# Fitting a nanobody to a mixed surface on D-dopachrome decarboxylase

A protein surface that mixes charged side chains, exposed backbone and hydrophobic patches poses a difficult chemical problem. A binder must cover the nonpolar parts while replacing the hydrogen bonds that the polar parts lose when water leaves. Our target, D-dopachrome decarboxylase from Dermanyssoidea, offers such a surface across its helices and adjoining loops.

The target sequence, possibly one domain of the protein: MPLCVLRTNLRHSAFGEDFHRLFSKCVADALNKPHEKVTVVLENEANMSRGGSKESTVWLTIESVGVFSAEKNKQISQTLRAHLRNLILVPENRVVITLRDLPKDELV

The starting nanobody (VHH): EVQLLESGGGLVQPGGSLRLSCAASGRDFSKLQFAWFRQAPGKERELVSEITIVSLTYYADSVKGRFTISRDNSKNTLYLQMNSLKPEDTAVYYCNAAGLENNKVYEYWGQGTLVTVSS

Folding the sequences together gives this model.
């Protein structure tokens, strides 16, 4: 069950009405998980910065059981970044992705 | 740099329709995100509708169901179909584009086209 929080200073309107549906499918694809088990929280219009700048920024955190490893994380990140490039307008160097493996017994 | 030219504004009776066009030049149209904004006399400029690079759309509540934003990448043109127009829709309508340049997001604005809705 992937748990996703996308934090950004972008306006709500920059995501379109279908963003939750499309992004959930992108995560399911990247992690090879069922779409119906993906949870997405969008925290837009956040007061945030990166490198001291308030320009457009995204911080995506994903927690999931049994999909993350040093070997797989590079490809997962590349796939997520490709999807994000197609969905929202954020410079590549201002996209931060954190991937956290959950022990099975911690997802209740 | 991107240049935007709006057209299609005019005078229309309540309940009527207009289609606004915004011709864009100067950069790859398919890599731009577009929006329509409007500004009525004495009011702040407000977002009307937005369309992403992959054609995901957003509409302000005041226009939802009446206006349709679209883009035609083969013609480098953004459209706003406005149906069931009301006097409250009277405003100057501005085309807005956003793109990436040198790892920064830049916005571009047209000069606007006037829409007047009155009997």
């Amino acid at each position: 069950m992937p748990l996703c929080v996308l934090r950004t200073n972008l306006r709500h309107s920059a995501f379109g009405e279908d963003f939750h549906r499309l992004f959930s499918k992108c995560v399911a694809d990247a992690l090879n998980k069922p779409h119906e088990k993906v949870t997405v929280v969008l925290e837009n219009e956040a007061n945030m910065s990166r490198g001291g700048s308030k320009e457009s920024t995204v911080w995506l955190t994903i927690e999931s059981v049994g999909v993350f490893s040093a070997e797989k994380n590079k490809q997962i990140s590349q796939t997520l970044r490709a999807h994000l490039r197609n969905l929202i307008l954020v410079p590549e160097n201002r996209v931060v992705i954190t991937l956290r493996d959950l022990p099975k017994d911690e997802l209740v | 740099e991107v240049q935007l030219l709006e057209s299609g504004g005019g005078l229309v009776q309540p309940g009527g329709s207009l289609r606004l066009s915004c011709a864009a030049s100067g950069r790859d149209f398919s890599k731009l995100q577009f929006a329509w904004f409007r500004q009525a006399p004495g009011k702040e400029r407000e977002l009307v509708s937005e369309i992403t690079i992959v054609s995901l759309t957003y509409y302000a509540d005041s226009v939802k169901g009446r206006f349709t934003i679209s883009r035609d990448n083969s013609k480098n043109t953004l459209y706003l179909q406005m149906n069931s127009l009301k006097p409250e829709d009277t405003a100057v309508y501005y085309c807005n584009a956003a793109g990436l340049e040198n790892n920064k997001v830049y916005e571009y604005w047209g000069q606007g086209t006037l829409v007047t809705v009155s009997s």

Numbering runs sequentially along each chain and follows no antibody scheme. All structures here are computed, as is every verdict on binding; nothing has been measured.

At the start, the binder's CDR2 supplies most of the contacts. Its Glu50 forms a salt bridge with target Arg11 and a hydrogen bond with target Ser13. Its Leu56 lies against target Leu22, its Tyr58 covers target His12 and Ser13, and its Thr57 pairs backbone to backbone with target Glu17. Framework Lys64 forms a salt bridge with that same glutamate. In CDR3, Leu100 and Val105 cover the target loop containing Leu89 and Pro91.

Each design carries one mutation in the binder and is compared with the incumbent, the best design up to that point.

## CDR2 along the target's helices

Ile53→Arg is predicted to improve binding and becomes the incumbent. The isoleucine only grazes target Leu89. Arginine rests against that leucine and hydrogen-bonds to the backbone of target Arg85 and Ile88, while the binder's Asn103 gains contact with target Asn93. Arginine probably suits this spot because it combines an aliphatic stem for the leucine with a tip that donates hydrogen bonds to backbone carbonyls.

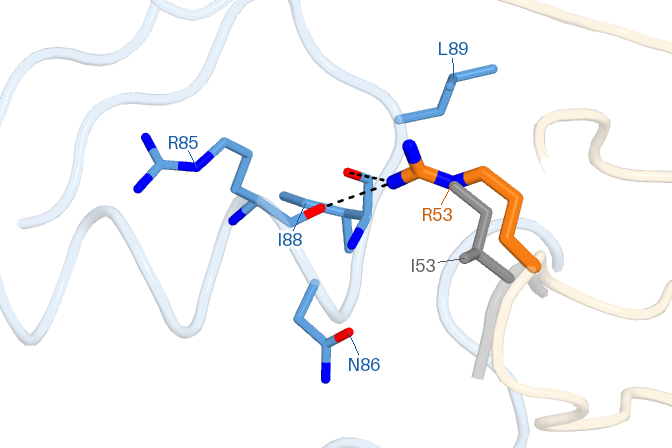
Ile53→Arg beside target Arg85, Asn86, Ile88 and Leu89, with the old side chain in gray, the new one in orange and target residues in blue. These views use one predicted model apiece and draw its polar contacts as dashes; only those that persist from model to model count as bonds in the text.

Leu56→Gly is disfavored by the calculation, so leucine stays. Contact with target Leu22 disappears, and glycine merely brushes target Gly16. Elsewhere the binder's Gln33 and Asn103 find new partners, but other contacts are lost, including a salt bridge from binder Lys104 to target Glu55. The likely cost is an uncovered hydrophobic patch, perhaps with a looser CDR2.

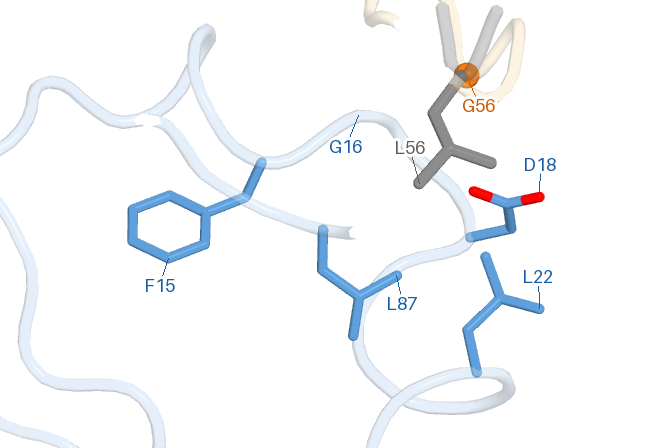
Leu56→Gly with target Phe15, Gly16, Asp18, Leu22 and Leu87.

Tyr58→Asp is predicted to impair binding severely and is discarded. The tyrosine lies across target His12 and Ser13, whereas the aspartate design cannot be placed on the target with confidence. We therefore have no new contacts to interpret, although a small carboxylate would plausibly be a poor substitute for a broad aromatic face.

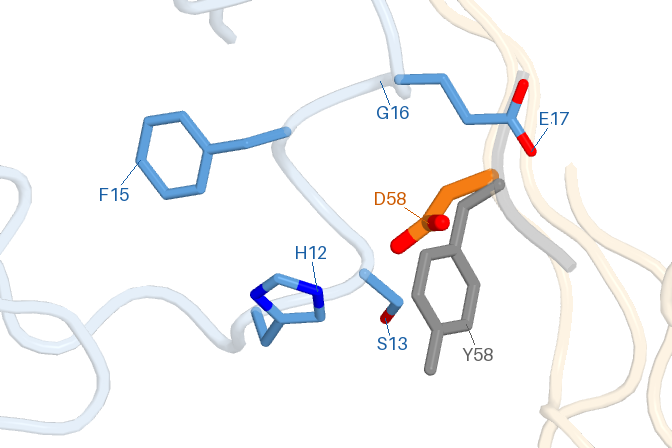
Tyr58→Asp with target His12, Ser13, Phe15, Gly16 and Glu17.

## The base of CDR3 and the tip of CDR2

The calculation favors Asn96→Trp, which joins Arg53 in the incumbent. Asparagine scarcely reaches target Arg11, but tryptophan lies against it. An indole ring is a good general partner for arginine, offering both a wide surface and the possibility of cation–π attraction. The binder's Gln33 also gains a hydrogen bond to the backbone of target Ala14, so some of the benefit may be indirect.

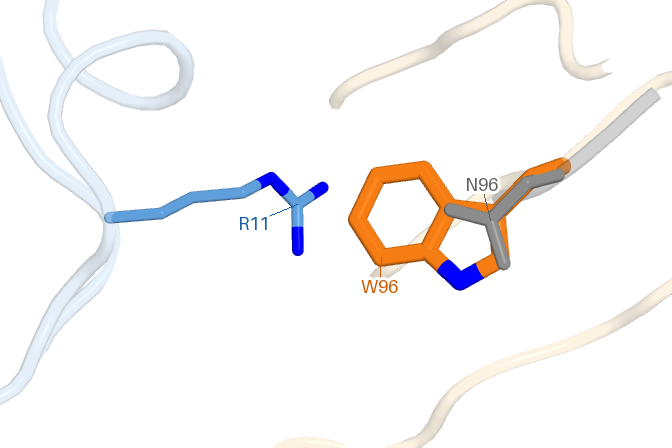
Asn96→Trp with target Arg11.

Val54→Pro is predicted to weaken binding and is not kept. Valine contacts target Asn86, while proline contacts target Leu87 instead. A hydrophobic partner might seem preferable, but proline also restricts the backbone, which may distort the loop next to the binder's Arg53.

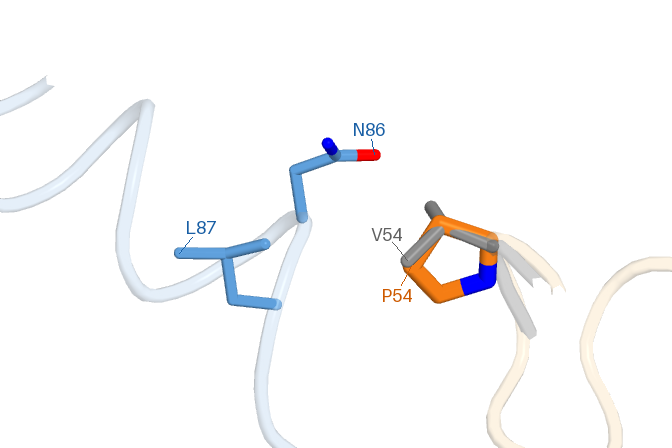
Val54→Pro with target Asn86 and Leu87.

With Arg53→Trp, predicted binding weakens. The ring spreads over target Asn86, Leu87, Ile88 and Leu89, and the binder's Tyr59 adds a backbone hydrogen bond to target Glu17. However, the arginine's hydrogen bonds to target Arg85 and Ile88 are gone. Wider coverage apparently does not pay for leaving that backbone without its partner.

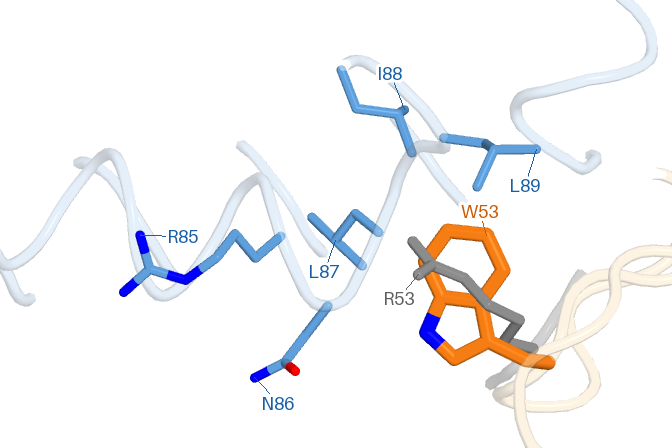
Arg53→Trp with target Arg85, Asn86, Leu87, Ile88 and Leu89.

Arg53→Tyr is likewise disfavored by the calculation, and arginine remains. Tyrosine keeps a hydrogen bond to the backbone of target Arg85 and touches Asn86, but gives up the bond to Ile88 and the contact with Leu89. Together, these variants suggest that the position rewards bridging the target's backbone while also covering its leucine, which isoleucine, tryptophan and tyrosine all fail to do.

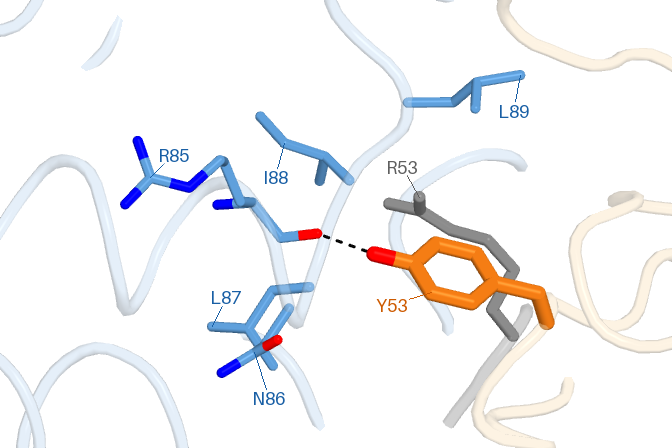
Arg53→Tyr with target Arg85, Asn86, Leu87, Ile88 and Leu89.

## CDR1 and the loops around it

Gln33→Met, in CDR1, is strongly disfavored by the calculation and is dropped. Glutamine hydrogen-bonds to the backbone of target Ala14; with methionine, no reliable arrangement of the complex emerges. Methionine is similar in length but lacks the amide, so lost polarity may contribute, though there is no trustworthy model in which to check.

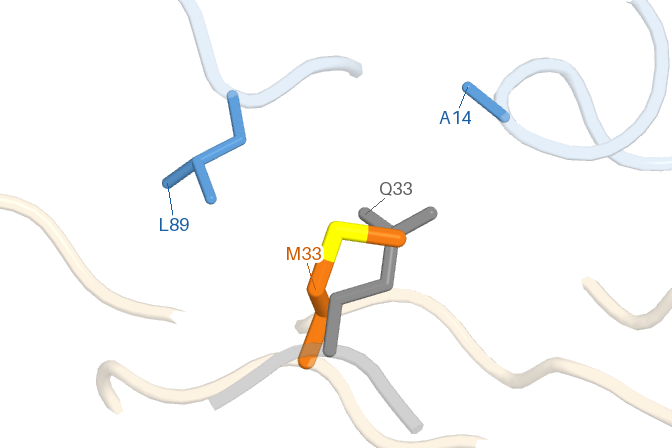
Gln33→Met with target Ala14 and Leu89.

Val54→Arg leaves predicted binding essentially unchanged, and the incumbent keeps valine. Both side chains contact target Asn86. Since such different residues perform alike, the earlier penalty for proline more likely reflects backbone geometry than a need for valine itself.

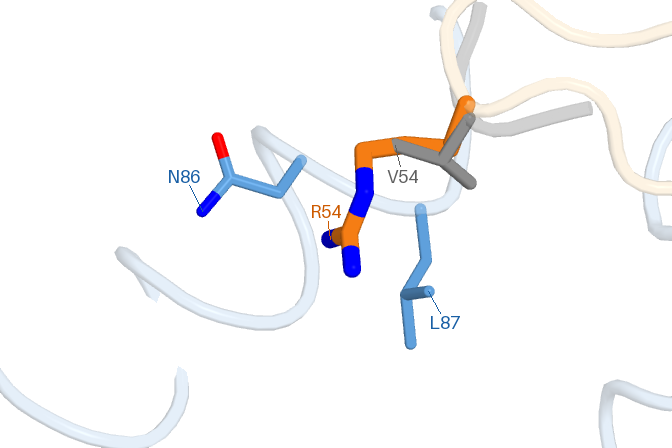
Val54→Arg with target Asn86 and Leu87.

Thr52→Pro is predicted to weaken binding greatly and is rejected. Threonine lightly touches target Ala14, Phe15 and Gly16, and proline sits more firmly against Ala14. The binder's Arg53 and Ser55 also pick up contacts. Yet its Gln33 loses the bond to target Ala14, Arg53 loses the bond to target Ile88, and Leu56 leaves target Leu22. Proline seems to reshape CDR2 at the expense of its neighbors' interactions.

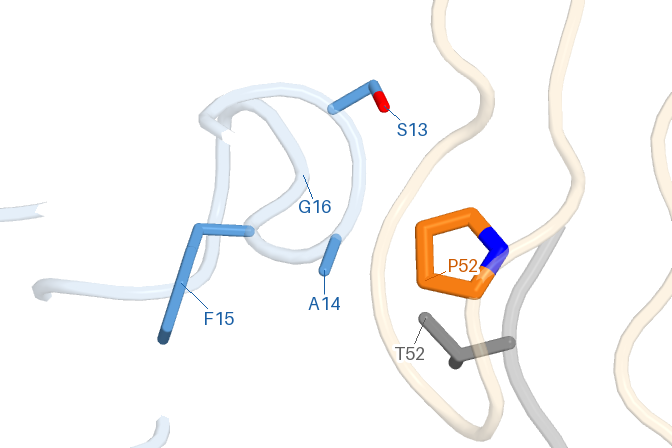
Thr52→Pro with target Ser13, Ala14, Phe15 and Gly16.

The calculation heavily disfavors Gln33→Arg, so glutamine stays. Arginine preserves the hydrogen bond to target Ala14 and adds contact with Ala14 and Leu89, while binder Asn103 reaches target Pro91 and Glu92. Meanwhile, the binder's Arg53 gains a bond to target Asn86 but loses its hold on Ile88 and Leu89. The bond to Ala14 is evidently not enough, and a longer, charged residue may displace Arg53.

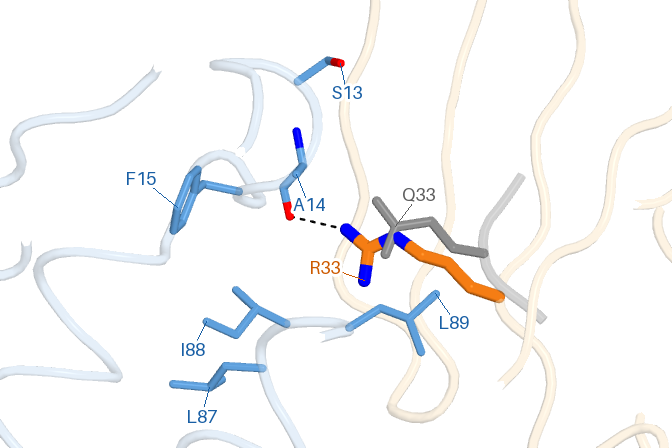
Gln33→Arg with target Ser13, Ala14, Phe15, Leu87, Ile88 and Leu89.

Asn103→Ile, in CDR3, is predicted to impair binding and is not adopted. Both residues lie against target Asn93, so the contacts do not explain the difference. Possibly a polar residue is more comfortable beside this polar stretch of loop.

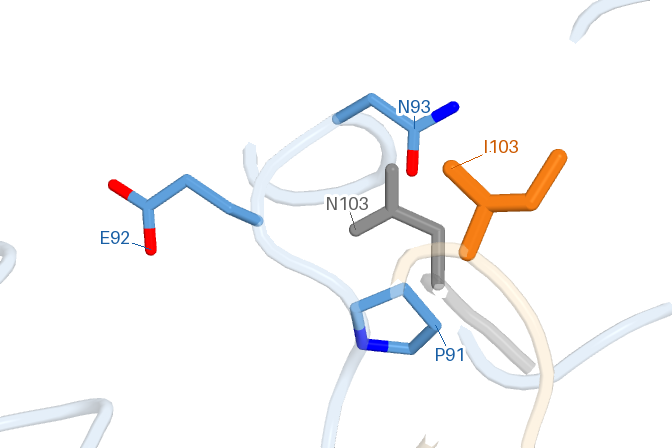
Asn103→Ile with target Pro91, Glu92 and Asn93.

For Thr57→Lys, the calculation is about neutral, and threonine is retained. The backbone hydrogen bond to target Glu17 persists, and lysine forms no salt bridge. This position appears to work through its main chain, which both residues supply equally well.

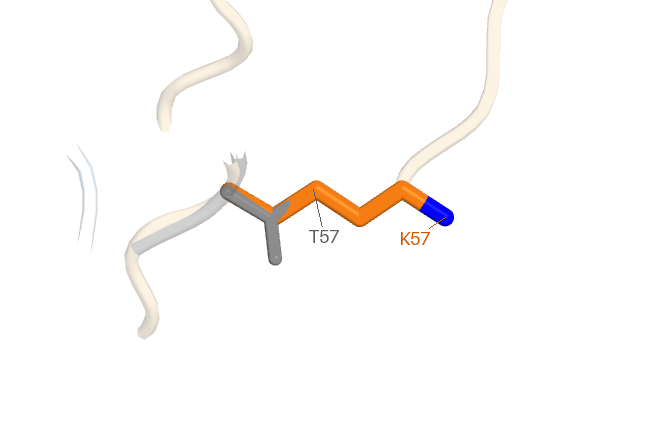
Thr57→Lys, with no target residue near enough to be drawn.

## Around target Arg11, Ala14 and Leu89

Glu50→Asp is predicted to impair binding sharply, and glutamate stays. Aspartate keeps the salt bridge with target Arg11 and the hydrogen bond and contact with Ser13, losing only a contact with Ala14. That small change hardly accounts for so large an effect. A side chain shorter by one methylene may make the same interactions with poorer geometry.

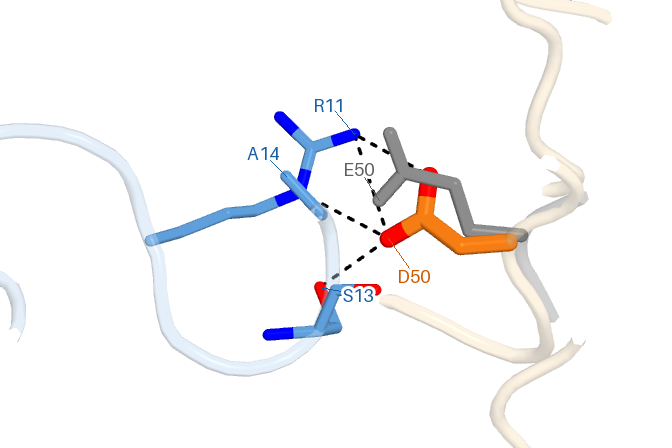
Glu50→Asp with target Arg11, Ser13 and Ala14.

Gln33→Trp brings a large predicted weakening of binding and is set aside. The ring exchanges the hydrogen bond to target Ala14 for contact with Asn86, Ile88 and Leu89. At the same time, the binder's Glu50 loses its interactions with target Arg11 and Ser13. Considering methionine, arginine and tryptophan together, position 33 seems to need both the polarity and the modest size of glutamine.

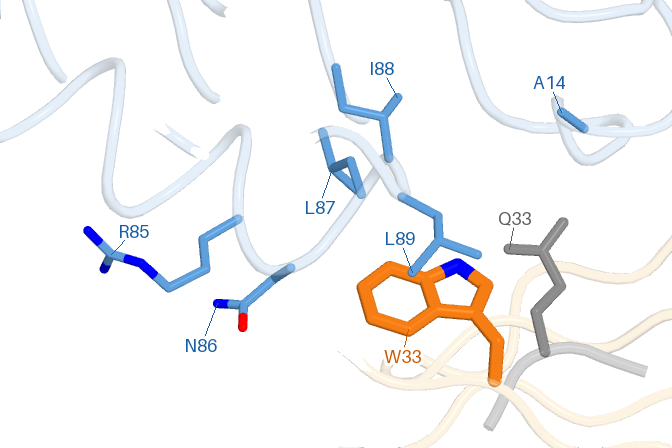
Gln33→Trp with target Ala14, Arg85, Asn86, Leu87, Ile88 and Leu89.

Ala98→Glu is predicted to strengthen binding and is carried into the incumbent. Alanine makes only marginal contact with target Leu89. Glutamate lies against that leucine and forms a salt bridge with target Arg11, probably serving both with its nonpolar stem and charged tip. The binder's Asn103 loses contact with target Asn93, a cost that the gains seem to outweigh.

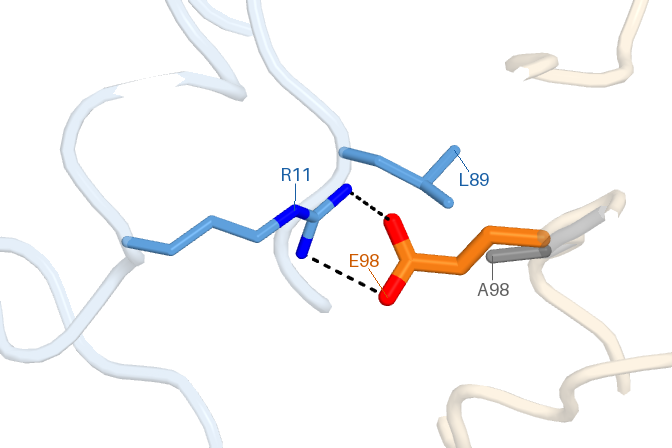
Ala98→Glu with target Arg11 and Leu89.

Gly99→Gln is strongly disfavored by the calculation, so glycine remains. Neither residue does more than skim target Leu89, but with glutamine the binder's Gln33 loses its bond to target Ala14. The direct contacts explain little; glycine may allow a CDR3 conformation that a residue with a side chain cannot easily adopt.

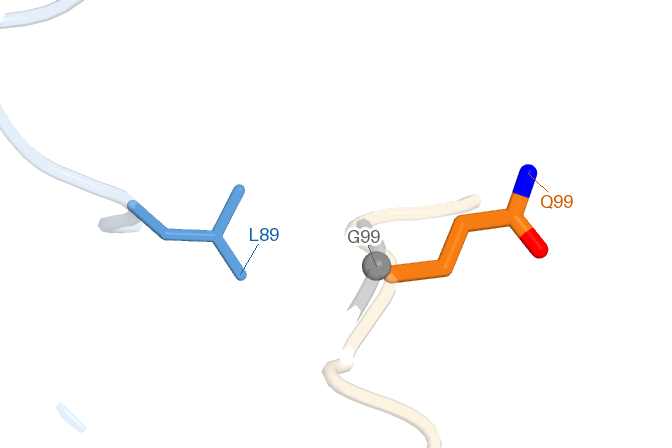
Gly99→Gln with target Leu89.

## The assembled interface

The best design is Ile53→Arg/Asn96→Trp/Ala98→Glu. It is predicted to bind far better than the starting nanobody, and its interface is modelled with confidence.

Its sequence: EVQLLESGGGLVQPGGSLRLSCAASGRDFSKLQFAWFRQAPGKERELVSEITRVSLTYYADSVKGRFTISRDNSKNTLYLQMNSLKPEDTAVYYCWAEGLENNKVYEYWGQGTLVTVSS

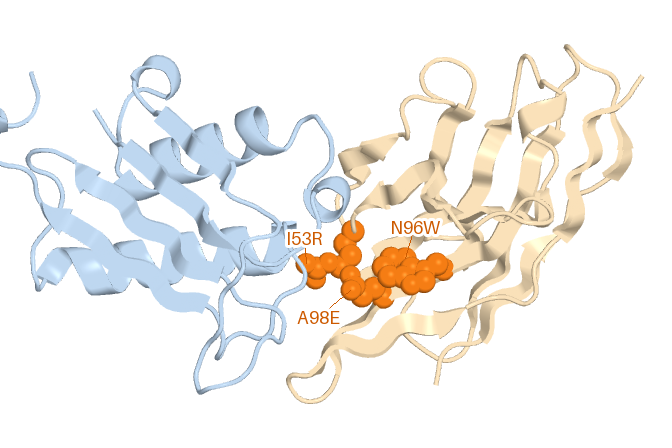
The whole final complex, with the target in pale blue, the binder in pale orange and the side chains that differ from the start as orange spheres.

## What this target wants

The predictions favor surrounding target Arg11 with complementary binder residues: glutamates at 50 and 98, and tryptophan at 96. Near target Leu89, they favor arginine at 53, which can cover the leucine while hydrogen-bonding to the backbone of Arg85 and Ile88. Each accepted mutation extends a residue that was only just touching the target, although lengthening Gly99 shows that this is no general recipe.

The calculations also favor keeping the binder's Gln33 for the backbone of target Ala14, its aromatic Tyr58 over target His12 and Ser13, and its hydrophobic Leu56 against target Asp18, Phe19 and Leu22. Binder Leu100 and Val105 cover the target's Leu89–Pro91 loop, and Lys64 and Lys104 pair with target Glu17 and Glu55, but these positions are untested by mutation. Binder positions 54 and 57 each tolerate a long basic side chain without predicted gain.

The changes to avoid, as far as the predictions go, are proline at 52 or 54, aromatic rings at 53, hydrophobic or larger residues at 33, aspartate at 50 or 58, glycine at 56, isoleucine at 103 and glutamine in place of Gly99. On this surface, added contact tends to be favored only when the existing hydrogen bonds and salt bridges survive.